# Side-chain swaps in a nanobody against an ArsR family transcriptional regulator

The target was an ArsR family transcriptional regulator from bacteria: MPDDEGHPTVEEMELGPVLAALADPLRRRVVRELAAAPDGTARTCSSFGLPVSKATVTHHFRALREAGLVQQVSRGNSRMATLRRADVEQRFPGLLGIVAAEREK

The starting nanobody, numbered sequentially along its chain, was: EVQLVESGGGLVQPGGSLTLSCAASGSTFNVILFAWYRQAPGKKRELVAGIFSSGITLYMDSVKGRFTISRDNAKNSVYLQMNSLRAEDTAVYYCAAYELRSSDYVYDYWGQGTLVTVSS

A model of the two together, with the target as the first chain:
């Protein structure tokens, strides 16, 4: 399946959209959990257990994808999300470490 | 509204130092990050350093150990101390502020820039 779903290139990533995507605490939790997991970990969107509707989960992952924080790929009937760790570190060194170190509130 | 005015640019020899200042006016209560960017001729604008409202800082790899970002809340100002300057640091330096407006909306404010030239 062609992946033309709004994944910016590394060079297209901008800090404003990234900060906007990280402003929501549920989206920060997704990024934090992926950052704490082994590099390349892929999880379904539902596996994060976000306490919101399925439509809202879809919206959150679109925001993460379009900011460049997450890559979504299809595996069979499921969509998997992975952290674009190398790309984010290349564009914004240290940012993932700040997010990963945040204590949950 | 936030307005940003940069100052402190100039001509300096390699190995020299400069301090850039960014004076912010207006309400900065909701600003979550101040940042310095730079743009060399023919290059894309790139993030140099940032300081979160928490005081946490971040730096691009090539400036770590040479540049220090700081904030003076009383003066509503942000500074970039640049030491051990190199020719590749030559650029127009821009101050940016990222304001969390509501929900998922971050608005960015930019200064007009200050030129730093490092040449022997």
């Amino acid at each position: 399946m062609p992946d033309d779903e709004g994944h910016p290139t590394v060079e297209e990533m901008e800090l404003g959209p990234v900060l906007a995507a990280l402003a929501d605490p549920l989206r920060r939790r997704v990024v934090r959990e992926l950052a704490a997991a082994p590099d390349g970990t892929a999880r379904t969107c539902s596996s994060f257990g976000l306490p919101v509707s399925k439509a809202t989960v879809t919206h959150h992952f679109r925001a993460l994808r379009e900011a460049g924080l997450v890559q979504q790929v299809s595996r069979g009937n499921s969509r998997m999300a992975t952290l674009r760790r190398a790309d984010v570190e290349q564009r914004f060194p240290g940012l993932l470490g700040i997010v990963a170190a945040e204590r949950e509130k | 509204e936030v307005q940003l005015v940069e100052s402190g640019g100039g001509l300096v020899q390699p190995g020299g130092s400069l301090t850039l200042s960014c004076a912010a006016s207006g309400s900065t209560f909701n600003v979550i990050l101040f940042a310095w960017y730079r743009q060399a001729p023919g290059k894309k604008r790139e993030l140099v350093a940032g300081i979160f409202s928490s005081g946490i800082t971040l730096y691009m790899d090539s400036v770590k150990g040479r540049f220090t970002i700081s904030r003076d809340n009383a003066k509503n100002s942000v500074y970039l101390q640049m030491n051990s300057l190199r020719a590749e640091d030559t650029a127009v330096y821009y101050c940016a502020a990222y304001e969390l407006r509501s929900s998922d909306y971050v608005y960015d404010y930019w200064g007009q820039g200050t030129l730093v030239t490092v040449s022997s």

All structures and changes in binding described here were predicted by a computational model, and none was measured.

Step 1. The triple swap I32L/S54N/D108E was computed to be unfavorable relative to the starting design. In the starting nanobody, I32 in CDR1 rested against target L19, while S54 in CDR2 and D108 in CDR3 had no lasting contact with the target. The variant could not be placed reliably, so there were no new contacts to compare and no single swap could be blamed. All three were dropped.

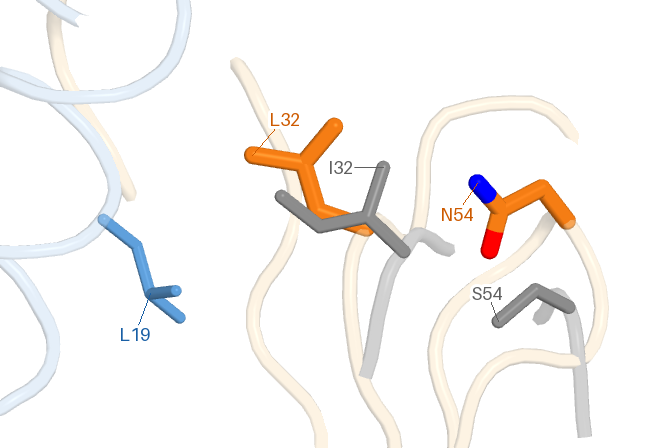
Close-up of I32L and S54N with target L19, showing old side chains in gray, new ones in orange and the target residue in blue. Only one of the repeated predictions is pictured each time, with dashes for its possible hydrogen bonds; only those that persist from model to model count as bonds in the text.

Step 2. I32Y, made alone in CDR1, was predicted to be damaging. It replaced the isoleucine lying against target L19 with a larger aromatic side chain, and the position of the nanobody became uncertain. A tyrosine may have been too bulky for this spot, although no dependable structure was available to confirm that. The starting design stayed in place.

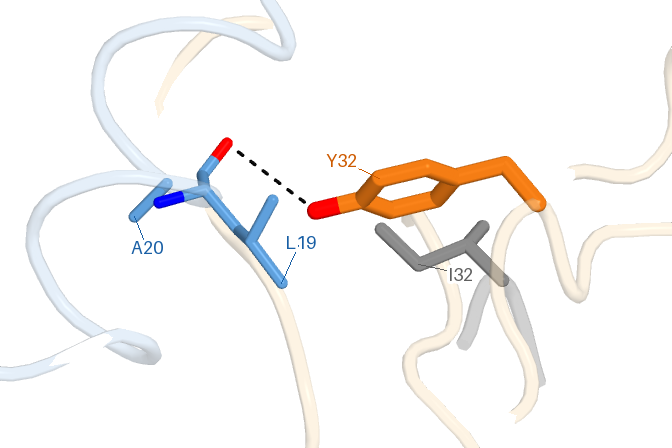
Close-up of I32Y with target L19 and A20.

Step 3. On its own, S54N was computed to be favorable. Neither serine nor asparagine at this CDR2 position held a steady contact with the target, so the contacts did not explain the gain. The result did suggest that the loss in step 1 involved one or both of the other swaps. The S54N variant became the best design so far.

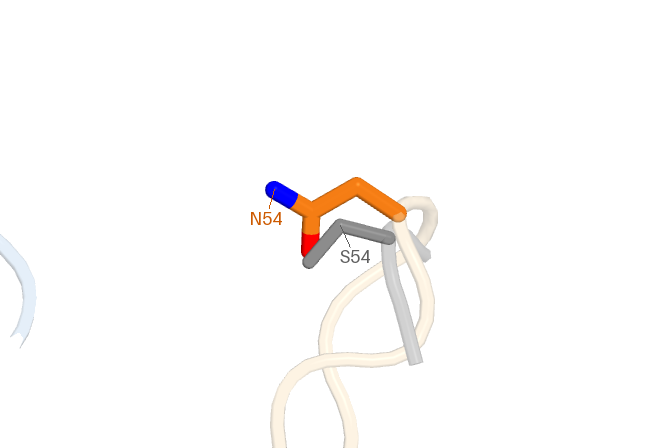
Close-up of S54N, with no target residue near enough to be drawn.

Step 4. Adding I56A in CDR2 was predicted to be advantageous. The alanine still reached target I98, as the isoleucine had, and nearby binder F52 gained a contact with target L95. Trimming the branched side chain to a methyl group may have let the loop settle closer to this nonpolar face of the target helix. I56A was carried forward with S54N.

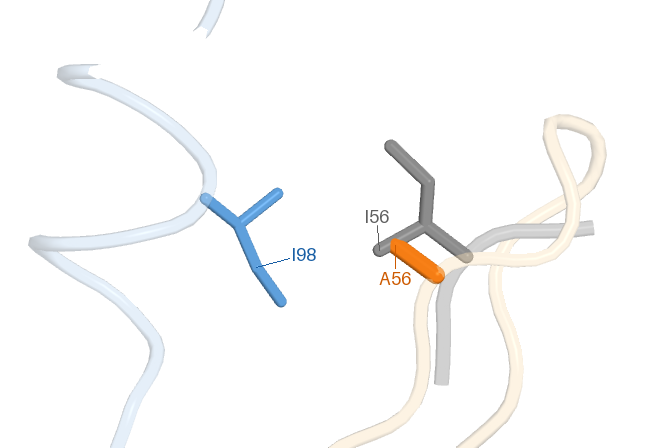
Close-up of I56A with target I98.

Step 5. L100W in CDR3 was computed to be strongly unfavorable. The leucine had lain against target A23. The tryptophan kept that contact, reached target L22 and R28, and formed a hydrogen bond to the backbone of target L19, but binder F52 lost its own contact with that leucine. Making room for the large indole ring probably disturbed packing that mattered more than the added contacts. The swap was discarded.

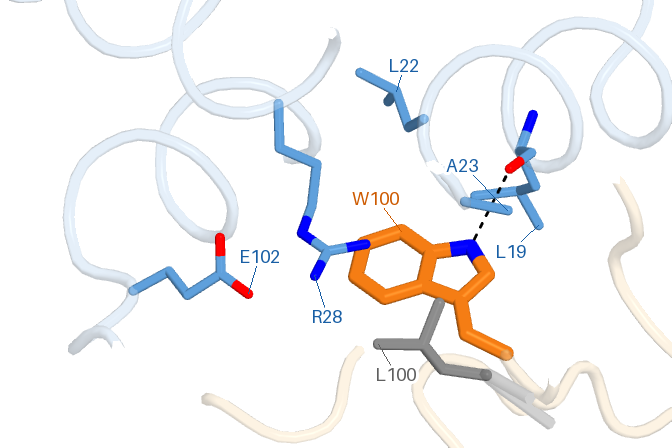
Close-up of L100W, with the old binder laid onto the new pose and target L19, L22, A23, R28 and E102 drawn.

Step 6. The combination L58F/D104R/V106L was predicted to be severely damaging. In CDR2, position 58 left target I98 for target L15, F92 and P93. In CDR3, D104 had made a salt bridge with target R27 and a hydrogen bond to target H59, whereas the arginine only grazed target A23 and P25. Position 106 stayed on target L19 and A20. The nanobody as a whole shifted, with its I32 and F52 coming off target L19 and its Y98 off target G16. Reversing the charge beside a target arginine was a plausible cause, but the two larger nonpolar side chains could also have contributed. None of the swaps was kept.

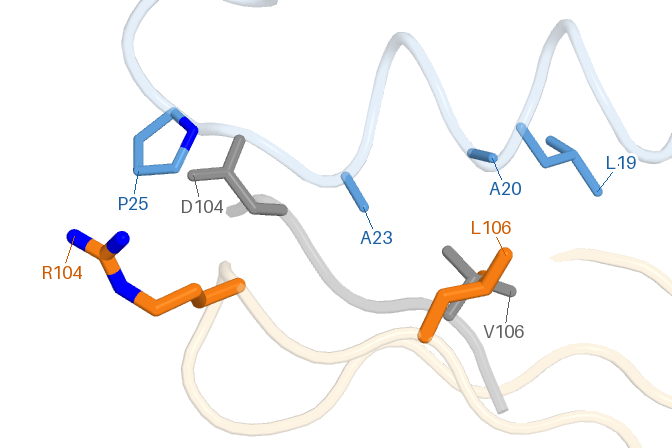
Close-up of V106L and D104R, with the old binder laid onto the new pose and target L19, A20, A23 and P25 drawn.

Step 7. L33Y in CDR1 was computed to be highly unfavorable. The leucine had nestled against target L15 and L19, a good chemical match among three aliphatic side chains. With tyrosine there, no trustworthy arrangement of the complex emerged. A longer, rigid ring ending in a hydroxyl probably fitted poorly against these two leucines, and binder L33 was retained.

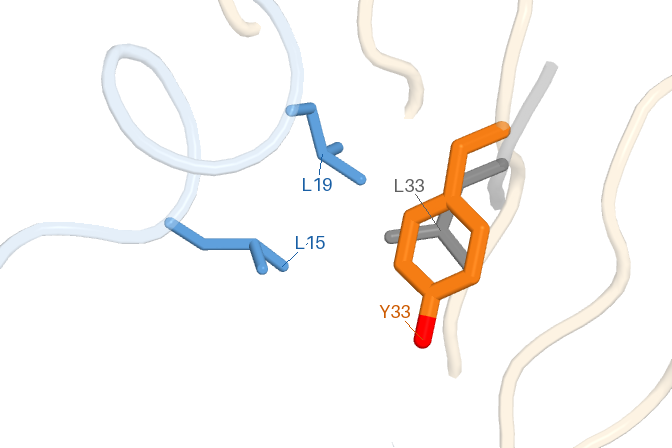
Close-up of L33Y with target L15 and L19.

Step 8. Three CDR3 swaps, L100I/Y107E/D108E, were together predicted to be advantageous. Isoleucine at 100 preserved the contact with target A23, and position 107 had no stable partner before or after. The glutamate at 108 just reached target G16, where the shorter aspartate had made no steady contact. Binder S103 also came to rest against target D24. A small adjustment of the loop may have produced the gain, which could not be assigned to any one swap. All three joined S54N/I56A in the best design so far.

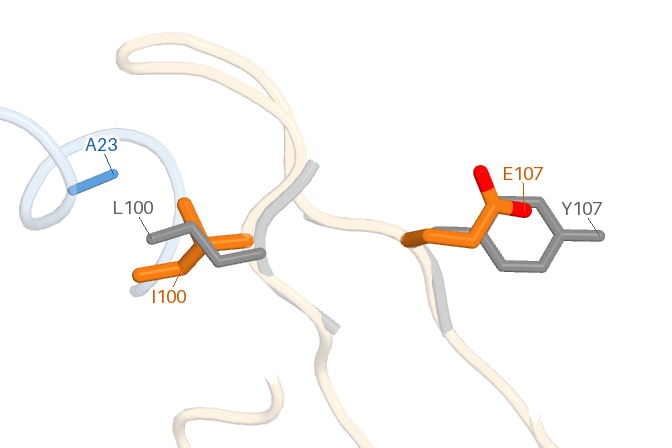
Close-up of L100I and Y107E with target A23.

Step 9. Y59V in CDR2 was predicted to be tolerated, with no clear change either way. The tyrosine had only brushed target P93, and the valine made no lasting contact, while neighboring binder L58 picked up target G94 and L95. The aromatic ring therefore seemed to contribute little to the interface, and the extra contacts next door brought no net benefit. The swap was not adopted.

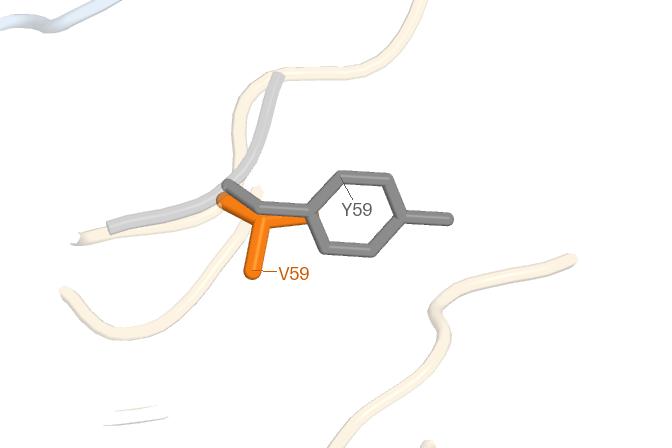
Close-up of Y59V, with no target residue near enough to be drawn.

Step 10. Made alone, V106L was computed to be unfavorable. Both side chains at this CDR3 position sat against target L19 and A20, so no lost partner accounted for the result. The shorter, beta-branched valine may have fitted better against the helix surface or better supported the shape of the loop. This swap could thus have been part of the loss in step 6. Valine stayed.

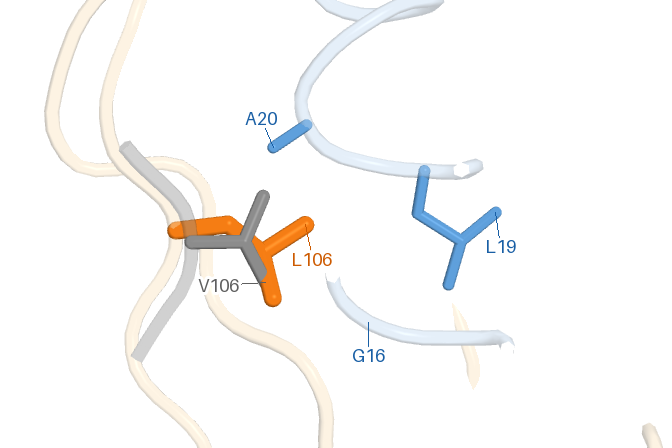
Close-up of V106L with target G16, L19 and A20.

Step 11. Y59M was computed to be about neutral. Methionine skimmed target P93 much as tyrosine had, and binder L58 gained a contact with target L95. Aromatic, branched and flexible side chains had now performed alike at this CDR2 position, as would be expected at the rim of an interface. The best design so far kept its tyrosine.

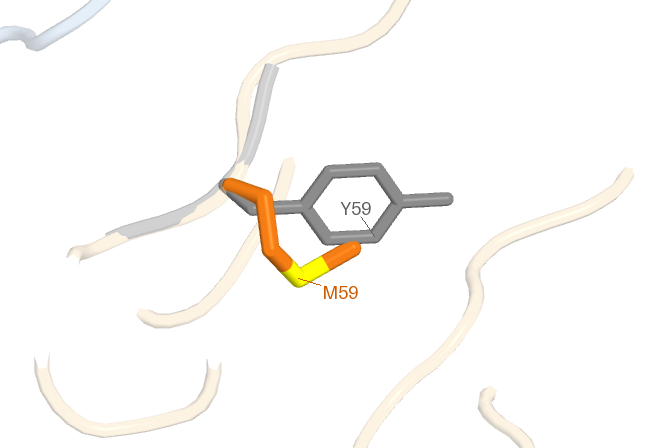
Close-up of Y59M, with no target residue close enough to appear.

Step 12. D104Y in CDR3 was predicted to be tolerated, leaving the design about level with the best so far. The aspartate had formed a salt bridge with target R27 and had both touched and hydrogen-bonded to target H59. The tyrosine gave up those interactions and lay against target R27 instead. Aromatic rings often pair well with arginine, which may have made up for the lost polar contacts. With no gain from the swap, aspartate was retained.

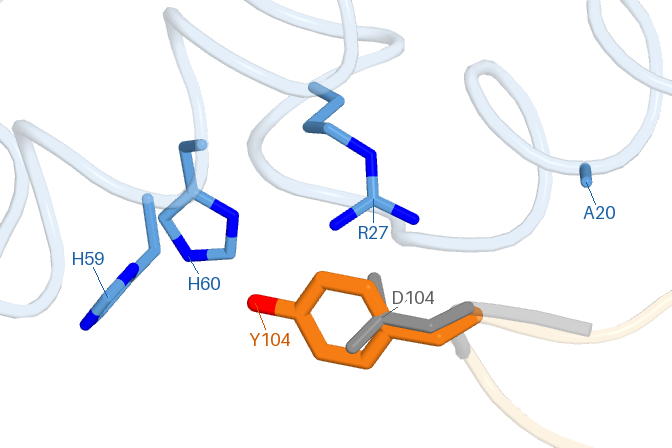
Close-up of D104Y with target A20, R27, H59 and H60.

Step 13. The reversal N54S was computed to make little difference. As before, neither residue at this CDR2 position engaged the target steadily. The advantage of asparagine seen in step 3 was no longer evident, so it may have depended on the surrounding sequence or reflected variation in the predictions. Asparagine remained in the best design so far.

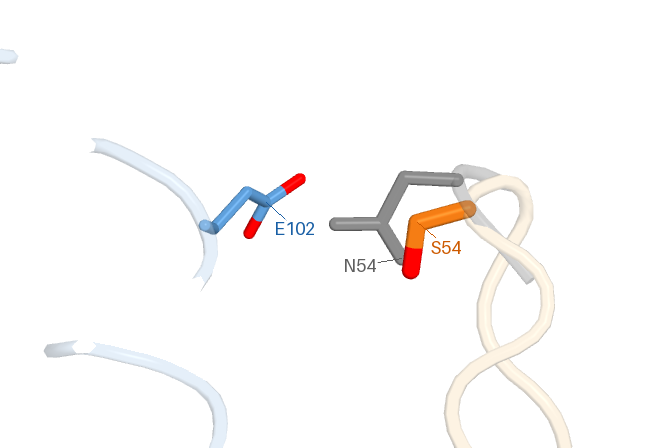
Close-up of N54S with target E102.

Step 14. T57K, also in CDR2, was predicted to be tolerated without benefit. Threonine and lysine each made only glancing contact with target I98. The lysine found no acidic partner, and its charged end could probably remain in solvent at little cost. The swap was not carried forward.

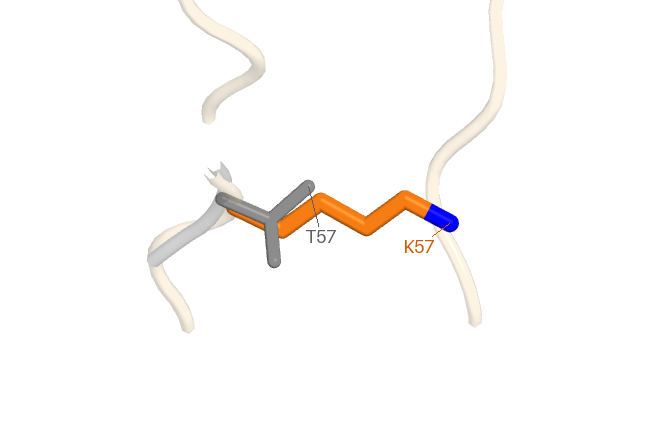
Close-up of T57K, with no target residue near enough to be shown.

Step 15. Together, I32L/A56N/I100L were computed to be unfavorable. Each position kept its partner: 32 in CDR1 lightly touched target L19, 56 in CDR2 lay on target I98, and 100 in CDR3 lay on target A23. Binder S103, however, lost the contact with target D24 that had appeared in step 8. This hinted that isoleucine at 100 helped position the loop, although a polar asparagine against a target isoleucine, or the change at 32, could equally have been costly. The set was dropped.

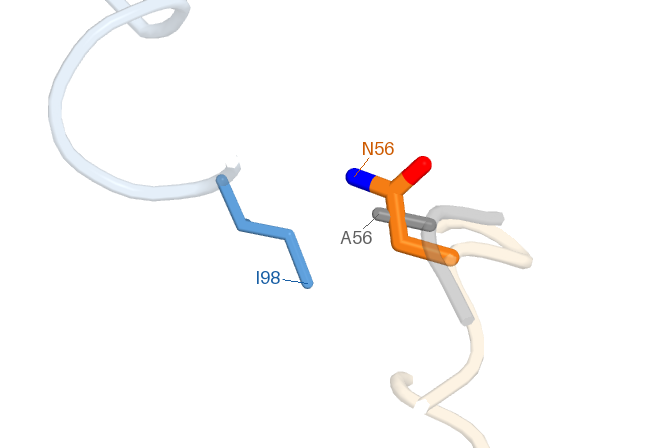
Close-up of A56N with target I98.

Step 16. D104M in CDR3 was predicted to be damaging. Methionine still touched target H59, but the hydrogen bond to that residue and the salt bridge with target R27 were gone, and binder I100 came away from target A23. Unlike tyrosine, methionine offered no replacement contact with the target arginine, which may explain why the two uncharged residues fared differently. Aspartate was kept.

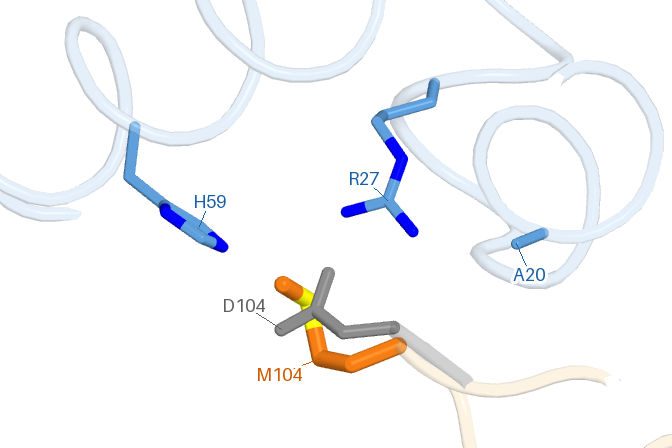
Close-up of D104M with target A20, R27 and H59.

Step 17. F52Y/L58I/Y98F was computed to be strongly unfavorable. In CDR2, tyrosine at 52 held on to target L95 and I98 but lost target L19, and position 58 moved from target I98 to G94. In CDR3, phenylalanine at 98 kept the tyrosine's contacts with target L15, G16 and L19. The altered contacts pointed toward CDR2, where a new hydroxyl and different branching may have spoiled the nonpolar fit, but removing the hydroxyl from binder Y98 could not be ruled out as a cause. None of the three was retained.

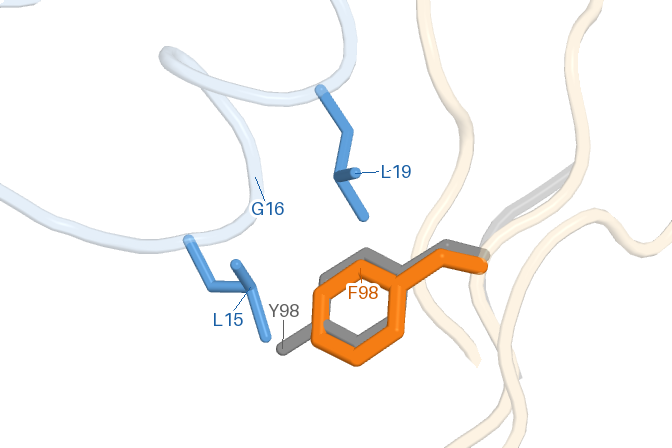
Close-up of Y98F with target L15, G16 and L19.

The best design overall came from step 8 and carried S54N/I56A/L100I/Y107E/D108E. It was predicted to bind far better than the starting nanobody, and its interface was modelled with confidence.

Its sequence was: EVQLVESGGGLVQPGGSLTLSCAASGSTFNVILFAWYRQAPGKKRELVAGIFSNGATLYMDSVKGRFTISRDNAKNSVYLQMNSLRAEDTAVYYCAAYEIRSSDYVEEYWGQGTLVTVSS

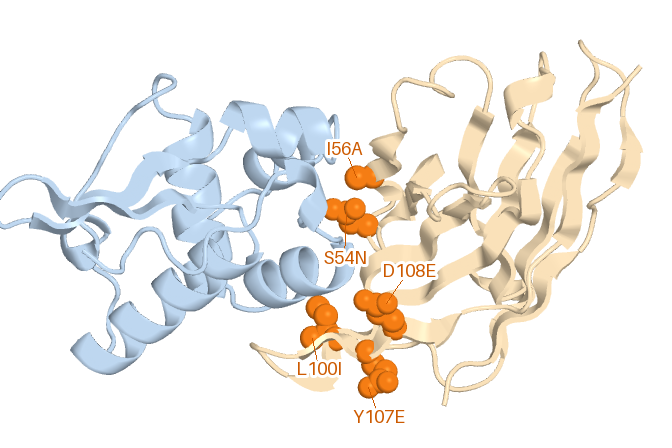
The whole final complex, with the target in pale blue, the binder in pale orange and the side chains that differ from the start as orange spheres.

Against this target, the predictions favored closely fitted nonpolar side chains over two neighboring patches. Binder L33, Y98, I100 and V106 covered the helical stretch containing target L15, G16, L19, A20 and A23. Binder F52, A56 and L58 gathered around target I98, with framework L47 and M60 reaching target F92 and P93, respectively. Binder F52 spanned both patches, and its contact with target L19 was lost in every severely damaging variant that could be placed reliably.

The preferred binder residues were leucine at 33, a small alanine at 56 and a compact valine at 106. Isoleucine at 100, the glutamates at 107 and 108, and keeping F52, L58 and Y98 were also favored, though that evidence came from combined swaps. At the polar edge, position 104 did best with a side chain that engaged target R27, either aspartate through charge or tyrosine through packing. Positions 57 and 59 accepted the swaps tried, and asparagine at 54 helped early but later appeared dispensable.

The predictions argued against large aromatics at binder positions 32, 33 and 100, leucine at 106, and methionine or, less certainly, arginine at 104. They favored preserving the fit around target L19 over adding contacts with bulkier side chains.